Client: I have a nanobody designed against YhbY, a ribosome assembly RNA-binding protein from Pseudomonadota.

The target is: MAARKPLTSEDKKRLRGIGHDLKPIVTIGGNGVTEGVLAELDRALTDHELIKLKIAAGERDDRQPVIDYVTAETRCELVASIGKIALLYRRNPKADPKKSNVR

The starting design is: QLQLVESGGGLVQAGGSMRLSCAASGTLVIYGMGWHRQAPGKQRELVARITRRVIDYDDSVKGRFTISRDNTKNTVYLQMNSLKVEDTAVYYCAAIAGTSRYSDGLKAYWGQGTQVTVSS

The two are predicted to dock like this:
């Protein structure tokens, strides 16, 4: 049983709009998903709440399992994916409004 | 490397149950596993995932499907109950795996799939 707190379609539409002009700030390259990448994702989500992840290496079919794994490990939500880019969201009620992309 | 072999698929009547297995063999350490499915003409979609932190399901299968893992056999299972015709698809096992050294990073691996057909 699982659950959780899914974003509504309207939430995702709003977040996609905000995300349109963001640049990727975390990249998964040829070394794959490392502890460093996960720590970087966690920090970025904590600070900015909405970020783009670039999955720069691997085959197209490999991107979805990678996204599934990193969203599970960082407890964030996938808002949209296009090509090598995944738009990820994790709410932080204590986020600094100057750092957050959604405040 | 890592090989994933799905089994347990077949034909079942709506309302019935089926259990899929995905056996992993090879030298890599598995950090997460999941089941995906692909119906004809559609893109492959996540059904269920299991990591050391999370067990999670697509909304369409919650309450009906259960993913579990037997680490002693390096095997993941998908118990599918109350099956519907719309559950008909090829079911693929996927894993995120790598060496025990995190610096080498993790990669995705796929099985070849097993057909599940739910008849009315």
């Amino acid at each position: 049983m699982a659950a959780r707190k899914p974003l509504t379609s309207e939430d995702k539409k709003r977040l996609r709009g905000i995300g349109h002009d963001l640049k990727p700030i975390v990249t998964i390259g040829g070394n794959g998903v490392t502890e460093g990448v996960l720590a970087e994702l966690d920090r970025a989500l904590t600070d900015h709440e909405l970020i783009k992840l670039k999955i720069a290496a691997g085959e197209r079919d490999d991107r979805q399992p990678v996204i599934d794994y990193v969203t599970a490990e960082t407890r964030c939500e996938l808002v949209a994916s296009i090509g090598k880019i995944a738009l990820l969201y994790r709410r932080n009620p204590k986020a600094d409004p100057k750092k957050s992309n959604v405040r | 490397q890592l090989q994933l072999v799905e089994s347990g698929g077949g034909l079942v009547q709506a309302g019935g149950s089926m259990r899929l297995s995905c056996a992993a063999s090879g030298t890599l350490v598995i950090y997460g596993m999941g089941w995906h499915r692909q119906a004809p003409g559609k893109q492959r979609e996540l059904v269920a995932r299991i990591t050391r932190r999370v067990i999670d399901y697509d909304d369409s299968v919650k309450g009906r499907f259960t993913i579990s893992r037997d680490n002693t056999k390096n095997t993941v299972y998908l118990q599918m109950n109350s099956l519907k015709v719309e559950d008909t698809a090829v079911y693929y096992c996927a894993a995120i795996a790598g060496t025990s050294r995190y610096s080498d990073g993790l990669k995705a691996y796929w099985g070849q799939g097993t057909q599940v057909t739910v008849s009315s």

How does it sit?

Consultant: All structures and outcomes here come from prediction, not from experiment. Numbering is sequential along each chain, with no antibody scheme.

The nanobody lies mainly along one target helix. Its Ala94, Ile96, Ala108 and Trp110 gather around target Pro65, while its Tyr31, Ile96 and Leu106 meet target Tyr69. In CDR2, Arg49 hydrogen-bonds to the helix, and Arg52 forms a salt bridge with target Glu73. This design is our first reference, and any mutant that scores above the reference replaces it.

Client: What does L106H in CDR3 do?

Consultant: Predicted affinity is lower. Leu106 rests against target Tyr69 and shares a backbone hydrogen bond with target Val33. The mutant cannot be placed reliably, so it is only an inference that polar histidine suits this spot less well.

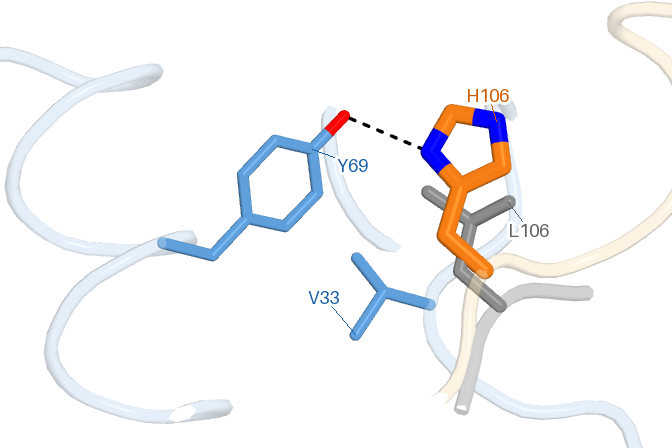
L106H with target Val33 and Tyr69, showing the old side chain in gray, the new in orange and target residues in blue. Here and below, any dashes link polar atoms that lie close in one sampled model; the text counts only contacts that most of the models share.

Client: And Y31K in CDR1?

Consultant: It scores above the reference and is carried forward. Lysine lies against target Tyr69, as tyrosine does, so the contacts don't explain the gain. A positive charge may suit this acidic helix.

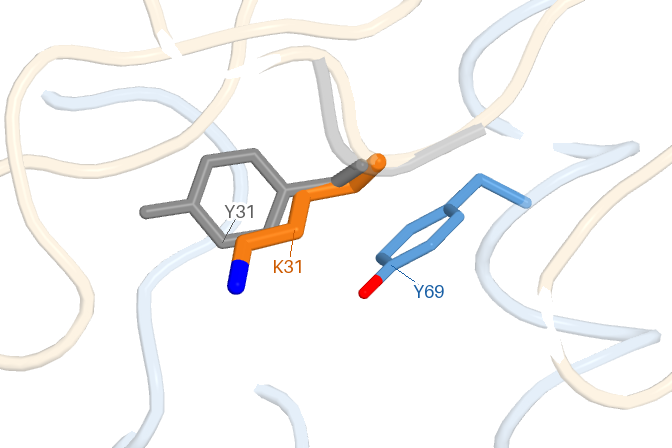
Y31K beside target Tyr69.

Client: What about I96W in CDR3?

Consultant: It is predicted to be very harmful. Ile96 fits against target Val66 and Tyr69, while the mutant has no dependable placement. Tryptophan is probably too large for that space.

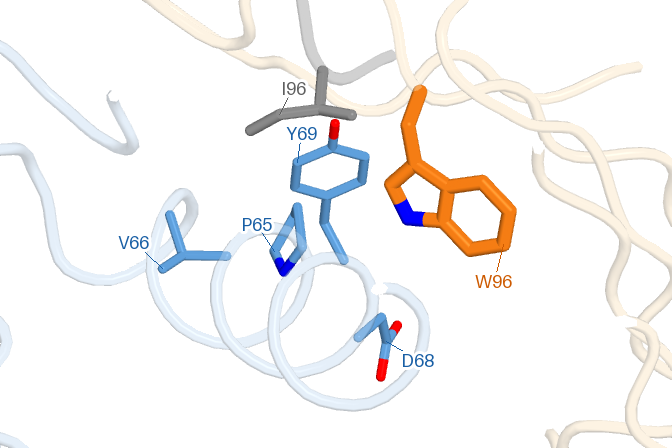
I96W with target Pro65, Val66, Asp68 and Tyr69.

Client: How does V54F in CDR2 fare?

Consultant: It scores far below the reference. Val54 makes a small nonpolar contact with target Ala72. With phenylalanine the binding arrangement becomes uncertain, perhaps because the ring is harder to accommodate.

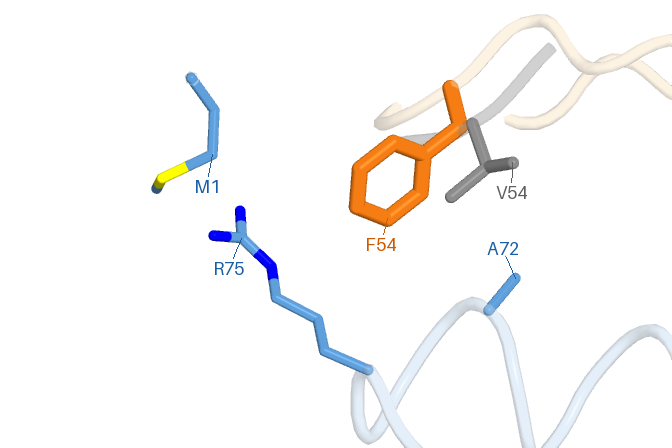
V54F with target Met1, Ala72 and Arg75.

Client: What happens with L106D?

Consultant: Predicted affinity drops. The backbone bond to target Val33 survives, but the Tyr69 contact goes and the nanobody sits differently. A short, charged side chain seems a poor substitute for leucine against an aromatic ring.

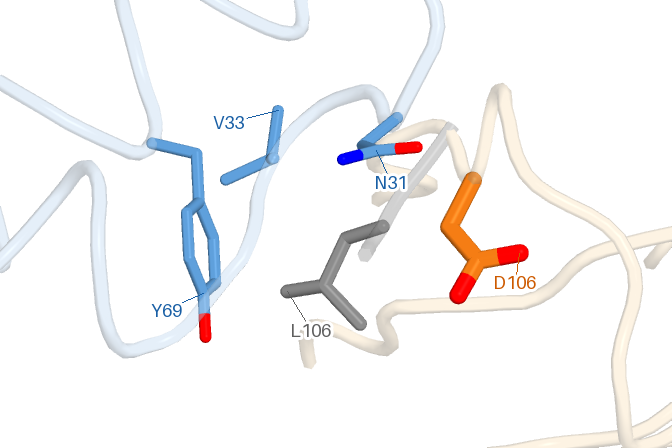
L106D with target Asn31, Val33 and Tyr69.

Client: And T51S in CDR2?

Consultant: This is predicted to be helpful, and it joins Y31K in the reference. Threonine only grazes target Tyr69, Ala72 and Glu73, and serine just brushes Ala72. Losing a methyl group may ease the fit, though no new contact accounts for the gain.

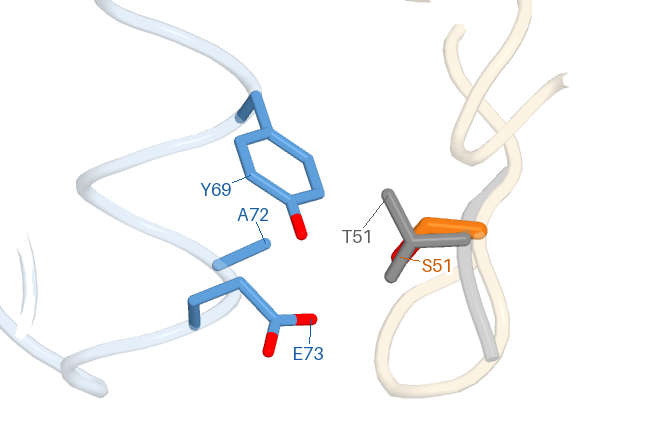
T51S with target Tyr69, Ala72 and Glu73.

Client: What does K107R in CDR3 do?

Consultant: Predicted affinity is much lower. Both residues hydrogen-bond to the backbone of target Gly30. The mutant even adds a bond from binder His36 to target Asp68, plus packing on target Pro65, so the contacts leave this loss unexplained.

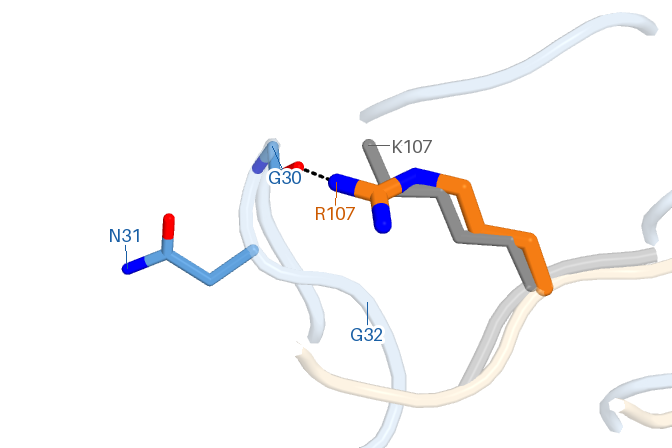
K107R with target Gly30, Asn31 and Gly32.

Client: What about V54F with Ser51 now present?

Consultant: It scores below the reference. Here phenylalanine keeps the contact with target Ala72, while target Asp68 gains a salt bridge to binder Arg49 and loses touch with binder Leu46. The larger ring may shift how the nanobody rests on the helix.

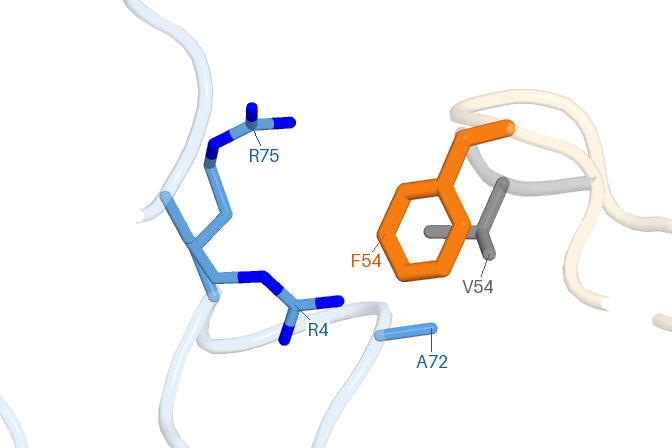
V54F with target Arg4, Ala72 and Arg75.

Client: And G105H in CDR3?

Consultant: The change is predicted to be very harmful. Gly105 shares a backbone hydrogen bond with target Asn31, and the mutant finds no convincing position. A side chain may obstruct that close approach to the target loop.

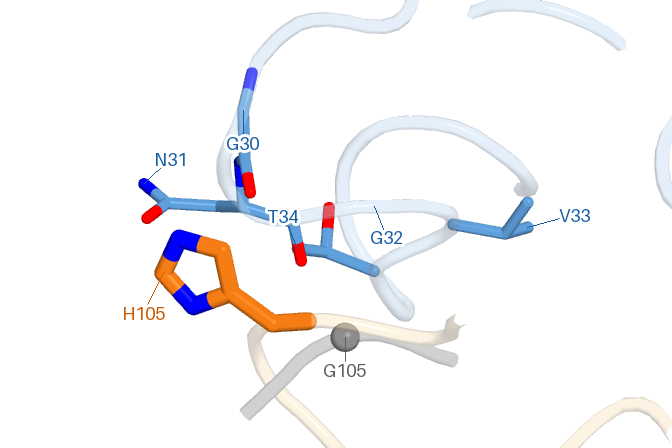
G105H laid onto the earlier design's pose, with target residues Gly30 through Thr34.

Client: How does R52M fare?

Consultant: It scores far below the reference. The salt bridge to target Glu73 disappears, and methionine finds no lasting partner. Losing the charge pair probably outweighs the contact that binder Ile96 gains with target Pro65.

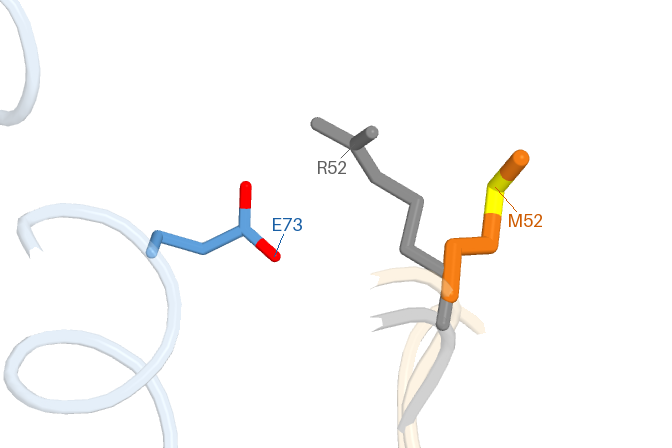
R52M beside target Glu73.

Client: What about R49Q?

Consultant: Predicted affinity falls sharply. Glutamine still touches target Asp68 and bonds to its backbone, but loses arginine's hydrogen bond to Thr71. Binder His36 also leaves target Gln64, and new contacts with target Glu73 and Pro65 don't compensate. Arginine's reach or charge seems to matter.

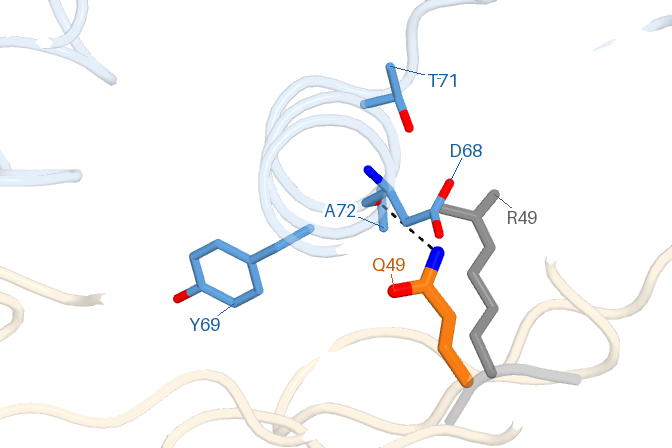
R49Q with target Asp68, Tyr69, Thr71 and Ala72.

Client: And G32Y in CDR1?

Consultant: Predicted affinity is much higher, so the reference now carries it alongside Y31K and T51S. Glycine has no consistent contact, whereas tyrosine lies against target Asp68 and Tyr69, probably filling unused space.

Elsewhere, binder Ala94 and Ile96 gain contact with target Pro65 as His36 loses it. Binder Arg49 moves its packing from target Asp68 to Ala72, and binder Arg44 loses a salt bridge to target Asp61.

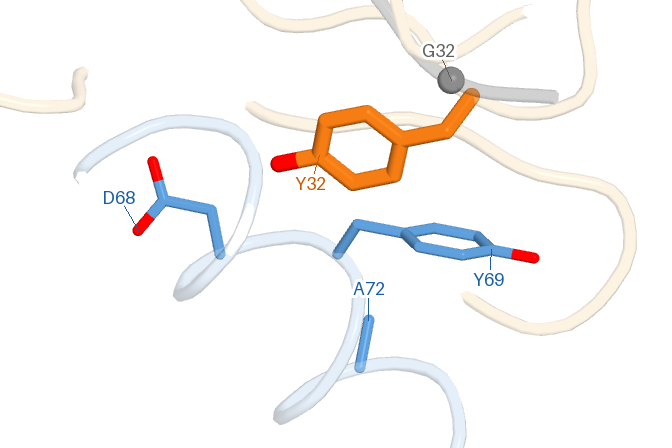
G32Y with target Asp68, Tyr69 and Ala72.

Client: What does R53N in CDR2 do?

Consultant: It is predicted to be harmless but no improvement, so the reference keeps Arg53. Arginine touches target Glu73 but lies near the like charge of target Arg75. Asparagine touches Arg75 instead, so relief from repulsion may offset the lost contact.

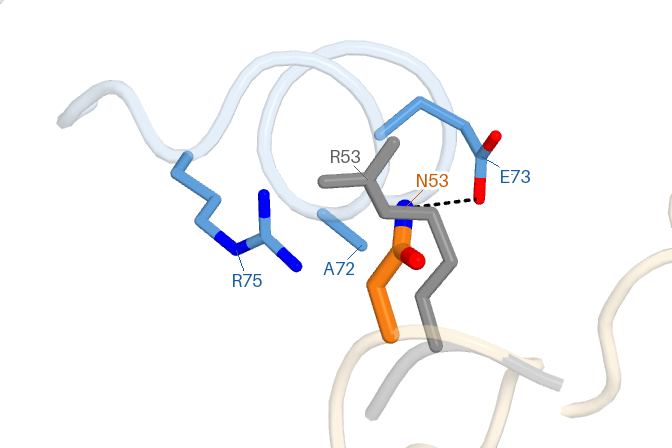
R53N with target Ala72, Glu73 and Arg75.

Client: How about D56P in CDR2?

Consultant: It scores far below the reference. Neither residue contacts the target consistently, but binder Arg49 and Val54 come away from target Ala72, and binder Ala108 from Pro65. Framework contacts form with target Asp61 and Pro65. Proline restricts the backbone and may distort CDR2.

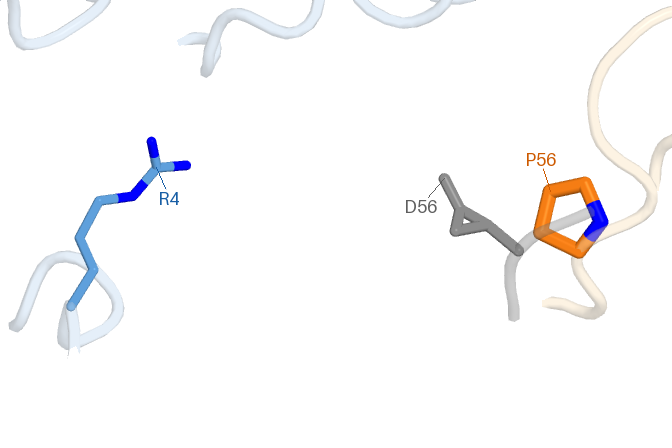
D56P with target Arg4.

Client: And L106I?

Consultant: Predicted affinity is much lower. Isoleucine touches target Val33 but loses both the backbone bond to it and the Tyr69 contact. Binder Lys107 also loses its bond to target Gly30, and binder Leu46 its contact with Asp68, though polar links form to target Glu73 and Glu35. With histidine and aspartate also scoring lower, leucine's shape seems to matter as well as its nonpolar character.

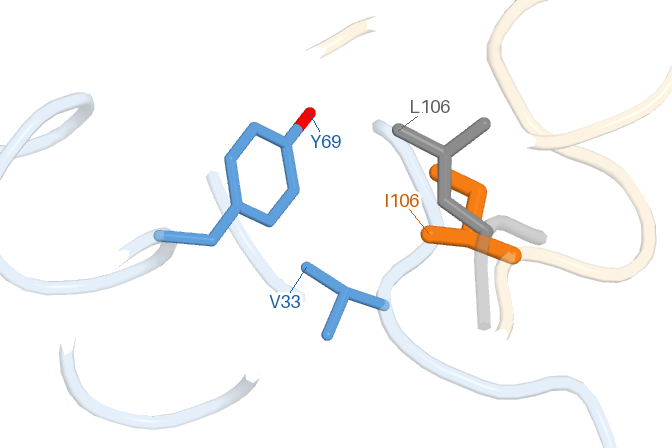
L106I with target Val33 and Tyr69.

Client: What happens with G105I?

Consultant: It is predicted to be harmful. In this reference, glycine only skims the target loop from Asn31 to Thr34. Isoleucine rests on Asn31, and binder Ser51 gains a hydrogen bond to target Glu73, so the contacts don't explain the drop. As with histidine, the loop may need glycine's small size or flexibility.

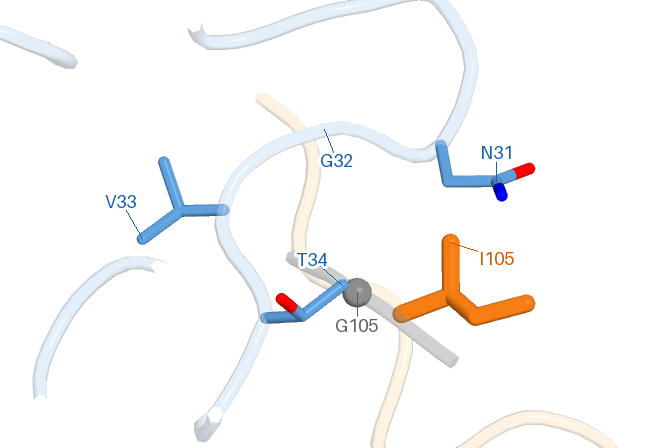
G105I with target Asn31, Gly32, Val33 and Thr34.

Client: Which design comes out best overall?

Consultant: The one carrying Y31K, G32Y and T51S. It scores far above the start, and its interface is predicted with confidence.

Its sequence is: QLQLVESGGGLVQAGGSMRLSCAASGTLVIKYMGWHRQAPGKQRELVARISRRVIDYDDSVKGRFTISRDNTKNTVYLQMNSLKVEDTAVYYCAAIAGTSRYSDGLKAYWGQGTQVTVSS

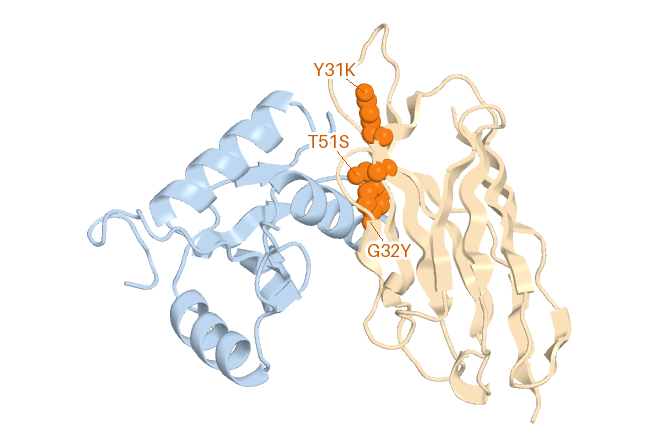
The whole final complex, with the target pale blue, the binder pale orange and the side chains changed from the start as orange spheres.

Client: What does this target want from a binder?

Consultant: The predictions favor close coverage of the target helix from Pro65 to Glu73. On the binder, that means tyrosine at 32 against target Asp68 and Tyr69, and compact nonpolar residues at 54 and 96. They favor lysine at 31 and serine at 51, for less clear reasons. Arginine is preferred at 49 for its hydrogen bonds, and at 52, although its salt bridge is not among the final design's contacts. Position 53 accepts asparagine as well as arginine.

Against the neighboring target loop, they favor binder Gly105, Leu106 and Lys107, with Leu106 linking target Val33 and Tyr69. They disfavor large rings at 54 and 96, bulky side chains at 105, proline at 56, and even the conservative-looking L106I and K107R.